# Nanobody design against a CDGSH-type zinc finger protein

The target is an iron-binding CDGSH-type zinc finger domain-containing protein from Actinomycetota, or possibly one domain of it. The binder is a 117-residue nanobody, numbered sequentially rather than by an antibody scheme. Every structure and outcome below comes from computation, not from measured affinity.

Target sequence: MGDDTVEIHVRPNGSLKVYGPVRVLDVDGEPYDLEAHTKTDQGGVRIKLCRCGHSKTMPFCDESHVEVGFASEPRVGDAEP

Starting nanobody: EVQLVESGGGLVQPGGSLRLSCAASGGTSTNYWLGWFRQAPGKEREFVAAIAMSTGTTAYADSVKGRFTISADNSKNTAYLQMNSLKPEDTAVYYCAKQTGFERFDWGQGTLVTVSS

Structure prediction before any mutation:
Amino acid sequence: MGDDTVEIHVRPNGSLKVYGPVRVLDVDGEPYDLEAHTKTDQGGVRIKLCRCGHSKTMPFCDESHVEVGFASEPRVGDAEP
Amino acid sequence: EVQLVESGGGLVQPGGSLRLSCAASGGTSTNYWLGWFRQAPGKEREFVAAIAMSTGTTAYADSVKGRFTISADNSKNTAYLQMNSLKPEDTAVYYCAKQTGFERFDWGQGTLVTVSS
């Protein structure tokens, strides 16, 4: 709730779409330059983060999930211990 | 209630420059994108540029990269679009847009930019 909430949308068999301004930090805490990775779609300005592990531009999606046949459609219930 | 105050625009010759500004007021969001979309006659509204007011991250449409620069003054909740090397194809109504999330937009009334000799 509220205007400051950033939504992350999990795509079936694909990326995490992040709608709203964020920083992405590498393993040393250094921020990535997001300009090349920030695009738009019907939901607005967003970035896409890899879920498949095969992107050549980690942590950002480069559509490798399509090439590797990534299959993952998680639902809220799947995260329960 | 969000209000977007736009200024700038006008008639310019090809190769010329213009600077647009958009000041956002109202609303409760402090984490949002501010930027521009444009619509030429007979065409769909298309993305131009946006800046994240919290982080300074920028995004540009491919058609304007290298020619347009977006910047912000957070103390005034204002974004600026410097448009250089203007072409007749840039002629459009430019709409300031504030985006706070997925499909959550507020729009300005639009500013006409005409690039013609």
């Amino acid at each position: 709730m509220g205007d400051d909430t950033v939504e992350i949308h999990v795509r079936p068999n694909g990326s995490l779409k992040v709608y709203g301004p964020v920083r992405v930090l590498d393993v040393d805490g250094e921020p990535y330059d997001l300009e090349a990775h920030t695009k738009t779609d019907q939901g607005g300005v967003r970035i896409k983060l890899c879920r498949c592990g095969h992107s050549k531009t980690m942590p950002f999606c480069d559509e490798s999930h399509v090439e590797v046949g990534f299959a993952s459609e998680p639902r809220v219930g799947d995260a329960e211990p | 209630e969000v209000q977007l105050v736009e200024s700038g625009g006008g008639l310019v010759q090809p190769g010329g420059s213009l600077r647009l500004s958009c000041a956002a007021s109202g609303g409760t969001s402090t984490n949002y994108w501010l930027g521009w979309f444009r619509q030429a006659p007979g065409k769909e509204r298309e993305f131009v540029a946006a800046i994240a007011m919290s982080t300074g991250t920028t995004a540009y449409a491919d058609s304007v990269k290298g020619r347009f620069t977006i910047s912000a003054d957070n103390s005034k909740n204002t974004a600026y679009l410097q448009m250089n090397s203007l072409k007749p194809e840039d002629t459009a109504v430019y709409y300031c847009a504030k985006q706070t999330g997925f499909e959550r937009f507020d729009w300005g009334q639009g500013t006409l930019v005409t690039v013609s000799s």

The site on the target consisted mostly of loops: the acidic N-terminal stretch around D3 and D4, the segment from G20 to R23, and the region from L34 to G44, which includes the helical E35. Strand residues E7, H9, Y19 and V45 completed it. In the starting model, CDR1 faced target D3, D4 and P21, CDR2 and the nearby framework covered R23 and L34 to T40, and CDR3 lay across H9, Y19 and G43 to V45.

Each trial mutated the current lead, initially the starting nanobody, and was compared with it. Mutations were carried forward only where a new lead is stated.

## Trial 1: Y32->D/T100->I

Y32->D in CDR1 with T100->I in CDR3 underperformed the starting design in silico. Binder Y32 had only grazed target P21, and binder T100 had been just within reach of target D3 and T5. The mutant could not be placed reliably on the target. An added carboxylate near an acidic site may have been unfavorable, but neither mutation was tested alone.

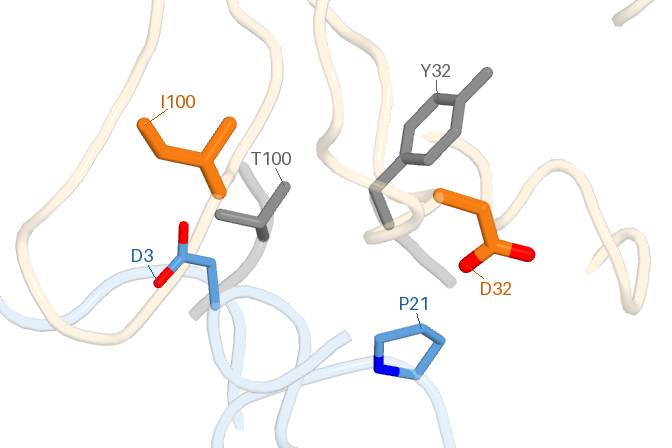
Y32->D/T100->I near target D3 and P21, with old side chains in gray, new ones in orange and target residues in blue. Each close-up shows one of several predicted models, with close polar atoms joined by dashes; a bond that most other predictions lack is treated as absent in the text.

## Trial 2: N31->W

The CDR1 mutation N31->W also underperformed in silico. Binder N31 had hydrogen-bonded to target D4 through its backbone, and had both rested against target P21 and bonded to its backbone. With tryptophan, no dependable binding geometry emerged. The large indole probably could not replace a compact polar group in this space.

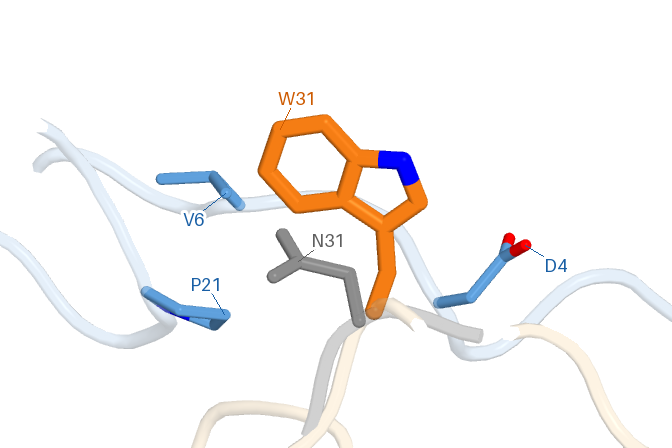
N31->W beside target D4, V6 and P21.

## Trial 3: N31->G/T57->D

Combining N31->G in CDR1 with T57->D in CDR2 underperformed by a wide margin in silico, and the predicted complex was too uncertain to interpret. Glycine removed the side chain that had sat against target P21. Aspartate put a charge where binder T57 had leaned on the hydrophobic target L34. Either could have contributed.

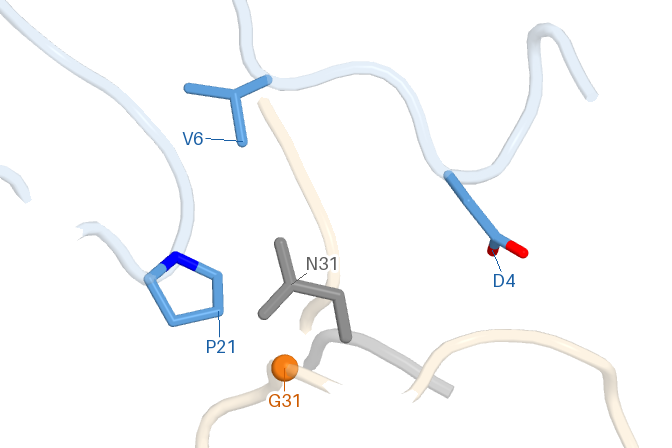
The N31->G mutation with target D4, V6 and P21.

## Trial 4: W33->Y/T58->R

W33->Y in CDR1 plus T58->R in CDR2 outperformed the starting design in silico and became the current lead. Tyrosine kept the tryptophan's contacts with target G20, P21 and V45 but gave up T38. Binder T58 had only brushed target E35 and T38, whereas the longer, positive arginine formed a salt bridge with E35. Binder T28 lost its hydrogen bond to target D3.

The gain could have come from either mutation. The salt bridge was also not a steady feature, since later models of the lead showed only slight contact there.

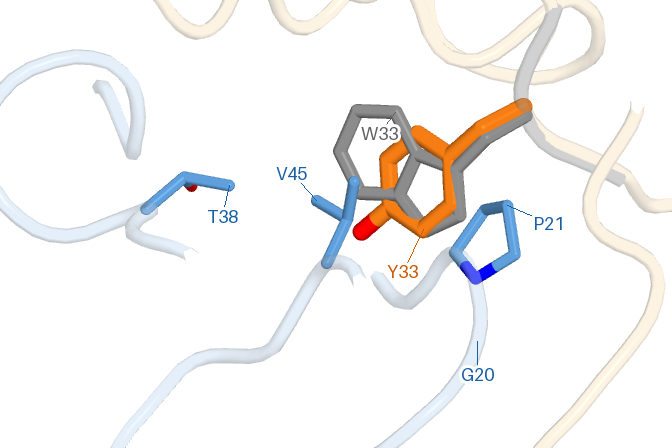
W33->Y among target G20, P21, T38 and V45.

## Trial 5: Y33->K

In silico, Y33->K greatly underperformed the current lead. The binder's aromatic ring had covered target G20, P21 and V45, and the lysine variant had no trustworthy placement. This small nonpolar patch likely suited a flat ring much better than a flexible, charged chain.

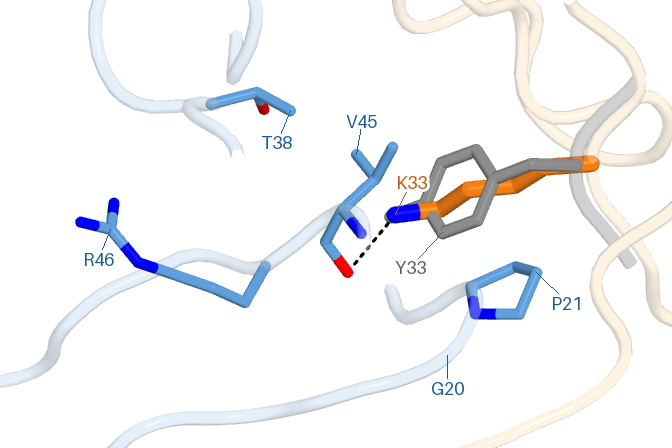
Y33->K with target G20, P21, T38, V45 and R46.

## Trial 6: Q99->I

Q99->I in CDR3 outperformed the current lead in silico and replaced it. Binder Q99 had hydrogen-bonded to the backbone of target G43 and V45 and lain against G44 and V45. Isoleucine only skimmed V45, and binder E103 also lost its packing against target G43. These contacts did not explain the gain, although a branched hydrophobic residue may have supported the loop's shape or been cheaper to bury.

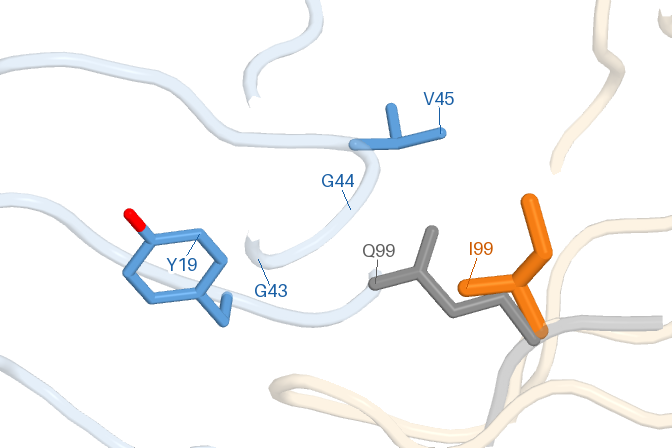
Q99->I near target Y19, G43, G44 and V45.

## Trial 7: Y32->W/R104->L

Pairing Y32->W in CDR1 with R104->L in CDR3 underperformed in silico. Tryptophan, like tyrosine, hardly reached target P21. Binder R104 had sat at the edge of target D3 and E7, and leucine kept only a faint contact with D3. The salt bridge from binder R58 to target E35 reappeared, while binder S29 lost its hydrogen bond to target D4. Removing a positive charge near acidic residues was a plausible cost, though it was not isolated.

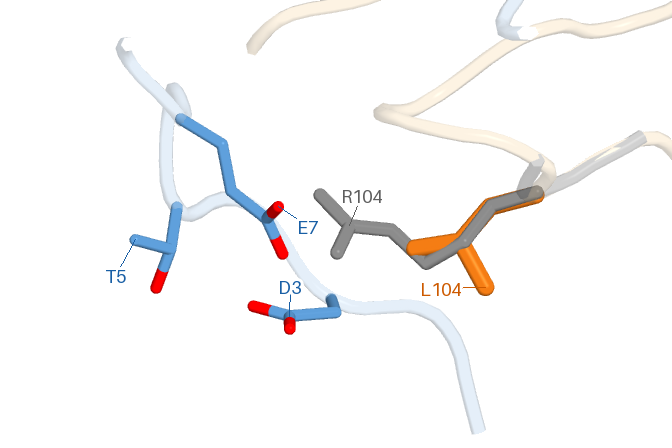
R104->L near target D3, T5 and E7.

## Trial 8: T55->F

The current lead outperformed its CDR2 variant T55->F in silico. Binder T55 had made light contact with target V22 and R23, and phenylalanine pressed against both as well as P21. Binder S29 again lost its bond to target D4. The ring may have nudged the nanobody out of its preferred position, so that more contact did not mean a better predicted fit.

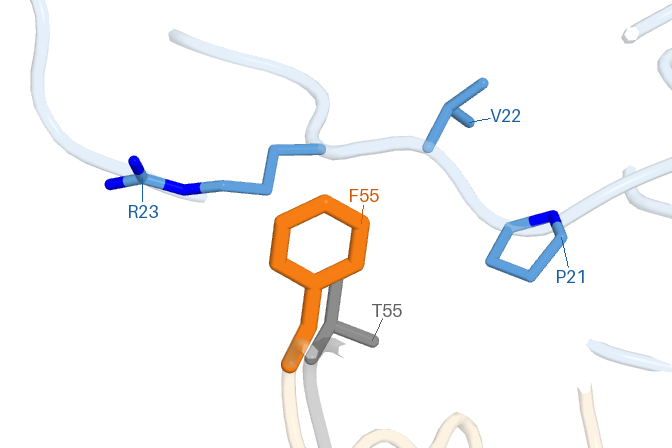
T55->F beside target P21, V22 and R23.

## Trial 9: E103->L

E103->L in CDR3 roughly matched the current lead in silico. The backbone hydrogen bond between binder residue 103 and target G43 persisted, and leucine added some packing against G43. Because that bond used main-chain atoms on both sides, it probably depended little on the side chain.

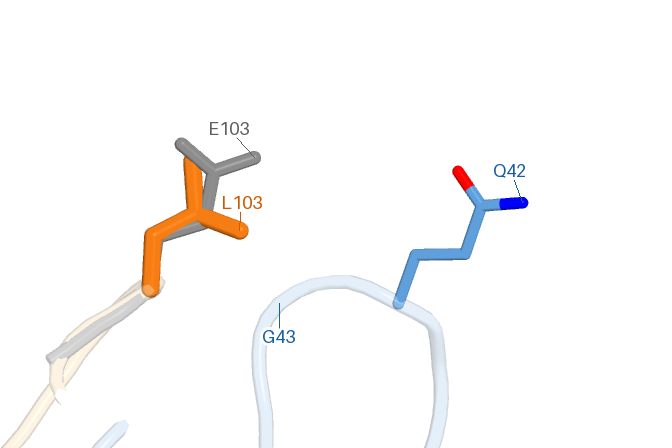
E103->L next to target Q42 and G43.

## Trial 10: Y32->F

Y32->F made no appreciable difference in silico. Both rings lay at the fringe of target P21, so the hydroxyl of binder Y32 appeared to add little to the interface.

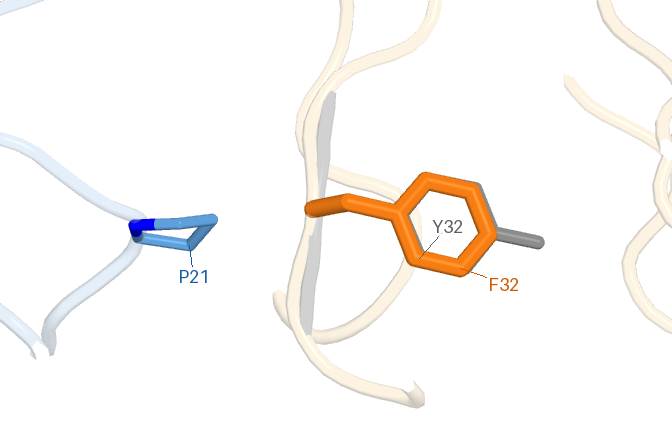
Y32->F near target P21.

## Trial 11: S29->L

With S29->L in CDR1, the design underperformed in silico. Binder S29 had rested on target D3 and hydrogen-bonded to D4, whereas leucine touched both without bonding. Binder T30 lost its backbone bond to D4, although binder R104 gained contact with D3. A bulky hydrocarbon was likely a poor neighbor for these carboxylates and may have displaced the adjoining backbone.

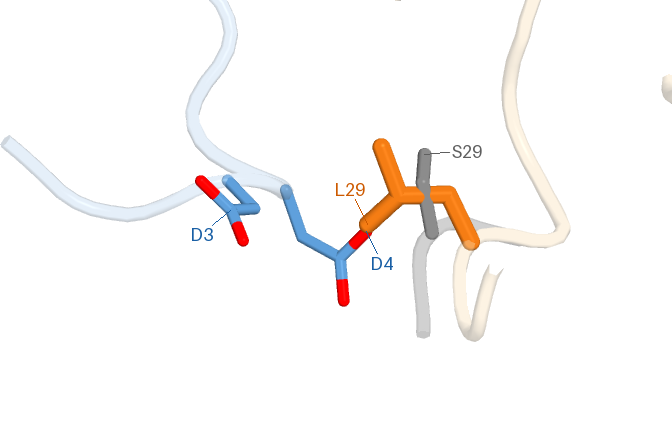
S29->L against target D3 and D4.

## Trial 12: R58->S/G101->L

R58->S in CDR2 together with G101->L in CDR3 underperformed the current lead in silico. Serine, like arginine, stayed at the margin of target E35 and T38. Binder G101 had been in slight contact with target Y19 and G43, while leucine lay against D3 and V6 instead. The cost may have come from losing a positive charge near E35 or from placing a hydrophobic group beside D3.

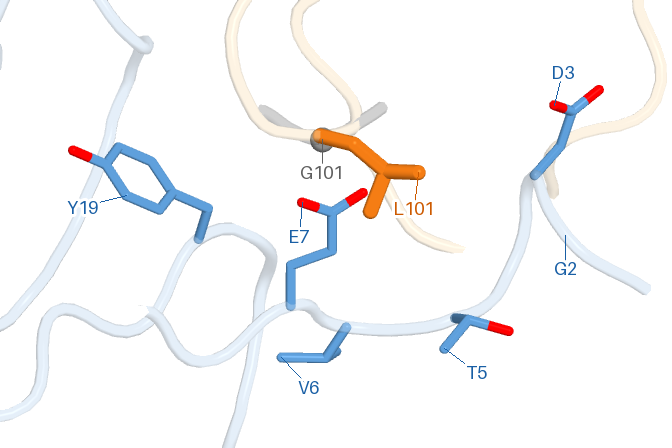
G101->L with target D3, T5, V6, E7 and Y19.

## Trial 13: Y32->R/Y33->E

The adjacent CDR1 mutations Y32->R/Y33->E underperformed heavily in silico. Arginine did more than the peripheral tyrosine had, bonding to the backbone of target D3 and T5 and lying against P21. Glutamate kept contact with target P21 and V45 but not G20. Meanwhile, binder T30 lost its backbone bond to target D4, and binder N31 lost both its bond to P21 and its packing there.

The new bonds thus came with a disrupted CDR1. As with Y33->K, a charge on the nonpolar patch was a likely problem, though here the arginine could have shared the blame.

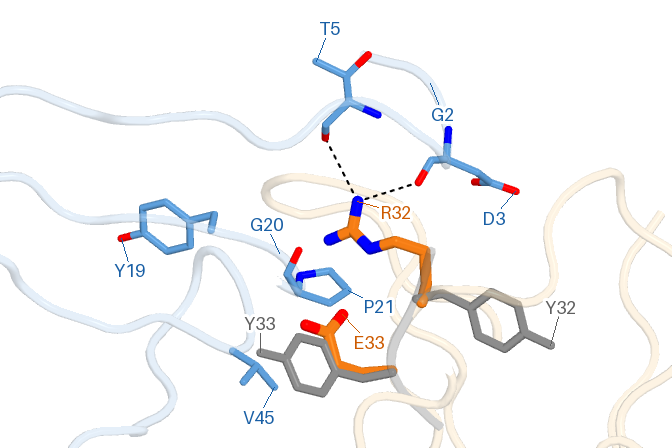
Y32->R/Y33->E with target D3, T5, G20, P21 and V45.

## Trial 14: R58->A/A59->T

In CDR2, R58->A/A59->T underperformed in silico. Alanine kept a slight contact with target E35 but no longer reached T38. Threonine retained the packing of binder A59 against target T38 and added a hydrogen bond to its backbone. Elsewhere, binder Y60 came away from target E35 and binder S29 lost its bond to target D4. This was another setback on removing R58, but again with an accompanying mutation.

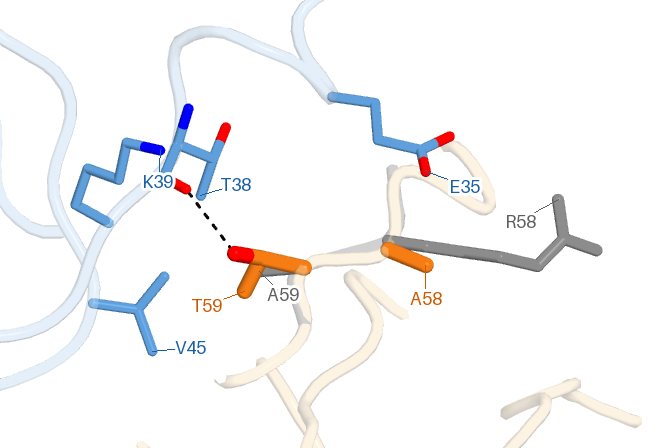
R58->A/A59->T near target E35, T38, K39 and V45.

## Trial 15: F102->P

F102->P in CDR3 underperformed the current lead in silico. The phenyl ring had spanned target H9, Y19 and G43, while proline met E7, H9 and Y19. Binder E103 regained contact with target G43, and binder K65 moved away from the like-charged target K39, but neither change made up the difference. Proline probably offered too little surface to the target's rings, and may have constrained the loop.

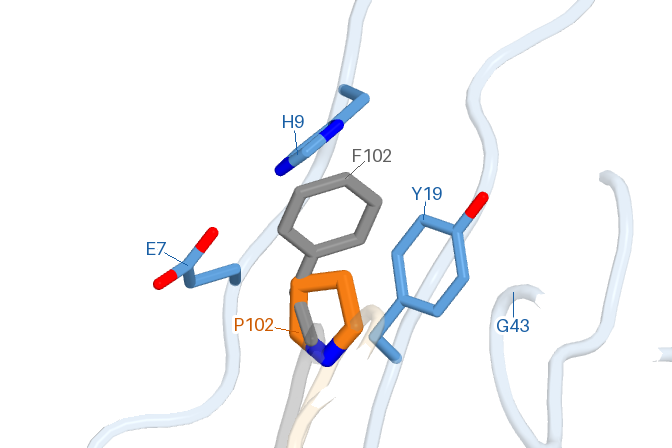
F102->P against target E7, H9, Y19 and G43.

## Trial 16: G101->R

G101->R performed on a par with the current lead in silico. Where glycine had skimmed target Y19 and G43, arginine lay against D3 and formed salt bridges with D3 and E7. Binder I99 settled onto target V45, and binder S29 lost its bond to target D4. The charges were complementary, but the cost of desolvating and ordering a long side chain may have cancelled the benefit.

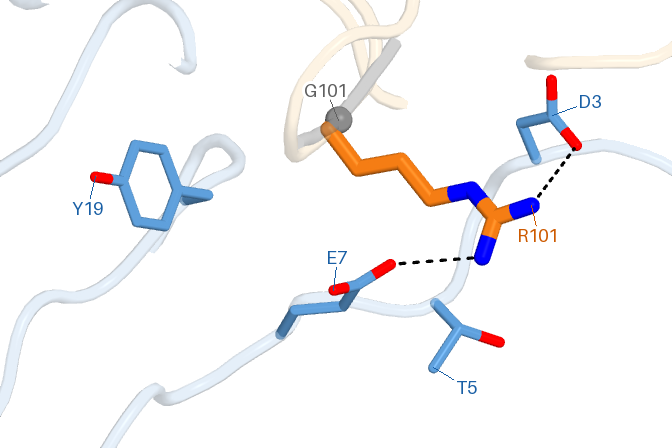
G101->R near target D3, T5, E7 and Y19.

## Trial 17: T30->A

The CDR1 mutation T30->A left the in silico result essentially unchanged. Binder T30 had bonded to target D4 through both its side chain and its backbone, and alanine kept the backbone bond. The hydroxyl therefore seemed dispensable.

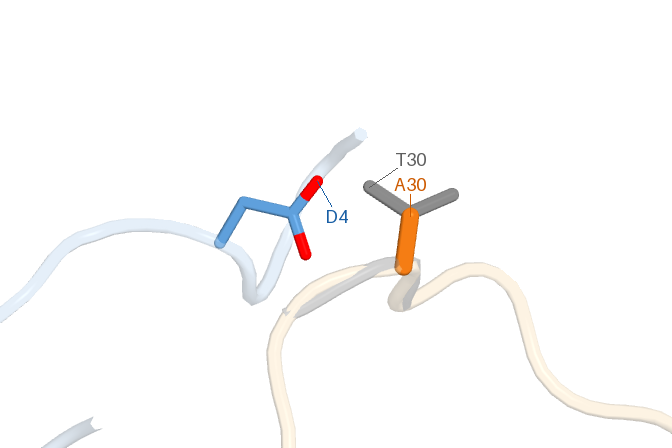
T30->A beside target D4.

## Trial 18: N31->D/F105->I

N31->D in CDR1 with F105->I in CDR3 underperformed in silico. Aspartate still touched target P21 but lost the asparagine's hydrogen bonds to D4 and P21, along with its packing against D4. Binder F105 had covered target G43 and G44, whereas isoleucine made no lasting contact. Binder R58 gained contact with target E35 as binder Y60 lost it, and binder S29 no longer bonded to target D4.

Both mutations had plausible costs. Aspartate lacks the amide donor and would repel D4, and isoleucine cannot lie flat over glycines as a ring can.

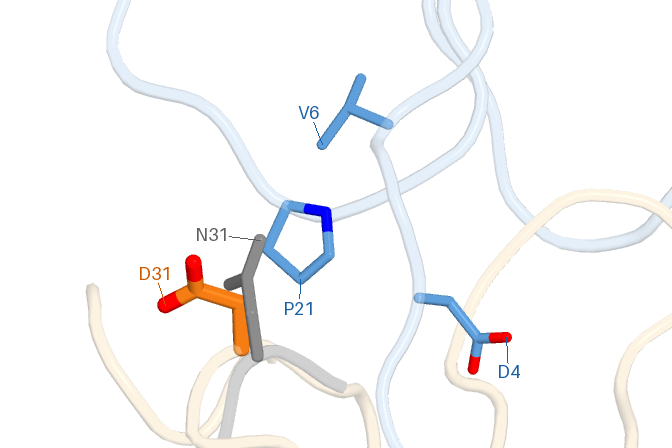
N31->D with target D4, V6 and P21.

## Trial 19: T100->N/E103->G

The CDR3 pair T100->N/E103->G outperformed the current lead in silico and took its place. Binder T100 had only approached target D3 and T5, while asparagine hydrogen-bonded to the backbone of D3. Glycine preserved the main-chain bond to target G43, and binder F102 gained contact with target E7.

The new bond or a more adaptable loop may have helped, but the mutations were not separated. Binder S29 lost its bond to target D4 here too, so that loss alone was a poor explanation for earlier setbacks.

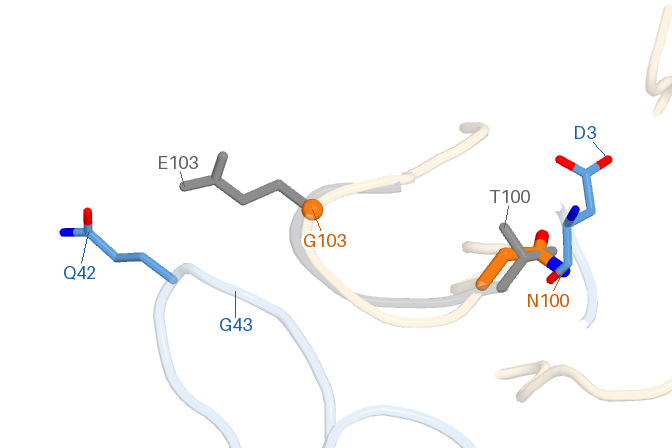
T100->N/E103->G near target D3, Q42 and G43.

## The final design

The best design overall carried W33->Y/T58->R/Q99->I/T100->N/E103->G. It outperformed the starting nanobody by a large margin in silico, with a moderately confident predicted interface.

Final nanobody: EVQLVESGGGLVQPGGSLRLSCAASGGTSTNYYLGWFRQAPGKEREFVAAIAMSTGTRAYADSVKGRFTISADNSKNTAYLQMNSLKPEDTAVYYCAKINGFGRFDWGQGTLVTVSS

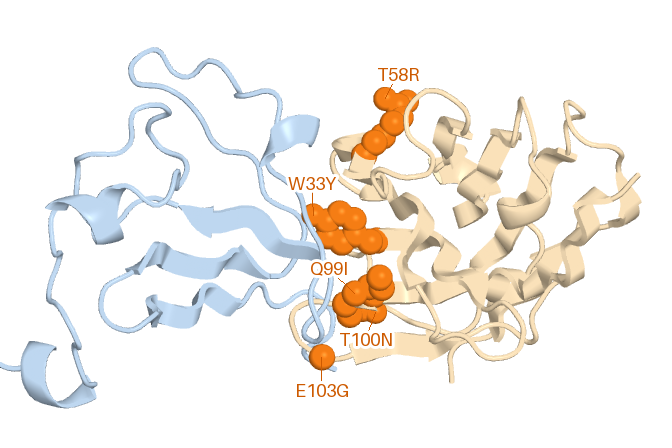
The whole final complex, with the target in pale blue, the binder in pale orange and side chains that differ from the start as orange spheres.

## What the predictions favor

The predictions favored compact residues against the target's acidic N-terminus. Binder N31 linked target D4 to P21, and every design that replaced it fared worse. Serine was preferred to leucine at binder position 29, while position 30 appeared to need only its backbone. In the final model, binder N100 bonded to target D3 and binder R104 formed a salt bridge with it.

The flatter surfaces appeared to suit aromatic rings: binder Y33 over target G20, P21 and V45, binder F102 over H9 and Y19, and binder F105 over G43 and G44. The evidence for F105 came only from a paired mutation. Isoleucine was preferred to glutamine at binder position 99, and position 103 kept its backbone bond to target G43 with every side chain tried. Binder R58 near target E35 seemed worth keeping, although its effect was never isolated.

The predictions argued against a charge at binder position 33, bulky hydrophobic groups at 29, 31 or 55, and proline at 102. Designs that added acidic residues also fared poorly, though always alongside another mutation. Extra contacts alone were no guide to a better predicted interface, particularly when they came at the expense of CDR1's hold on target D4 and P21.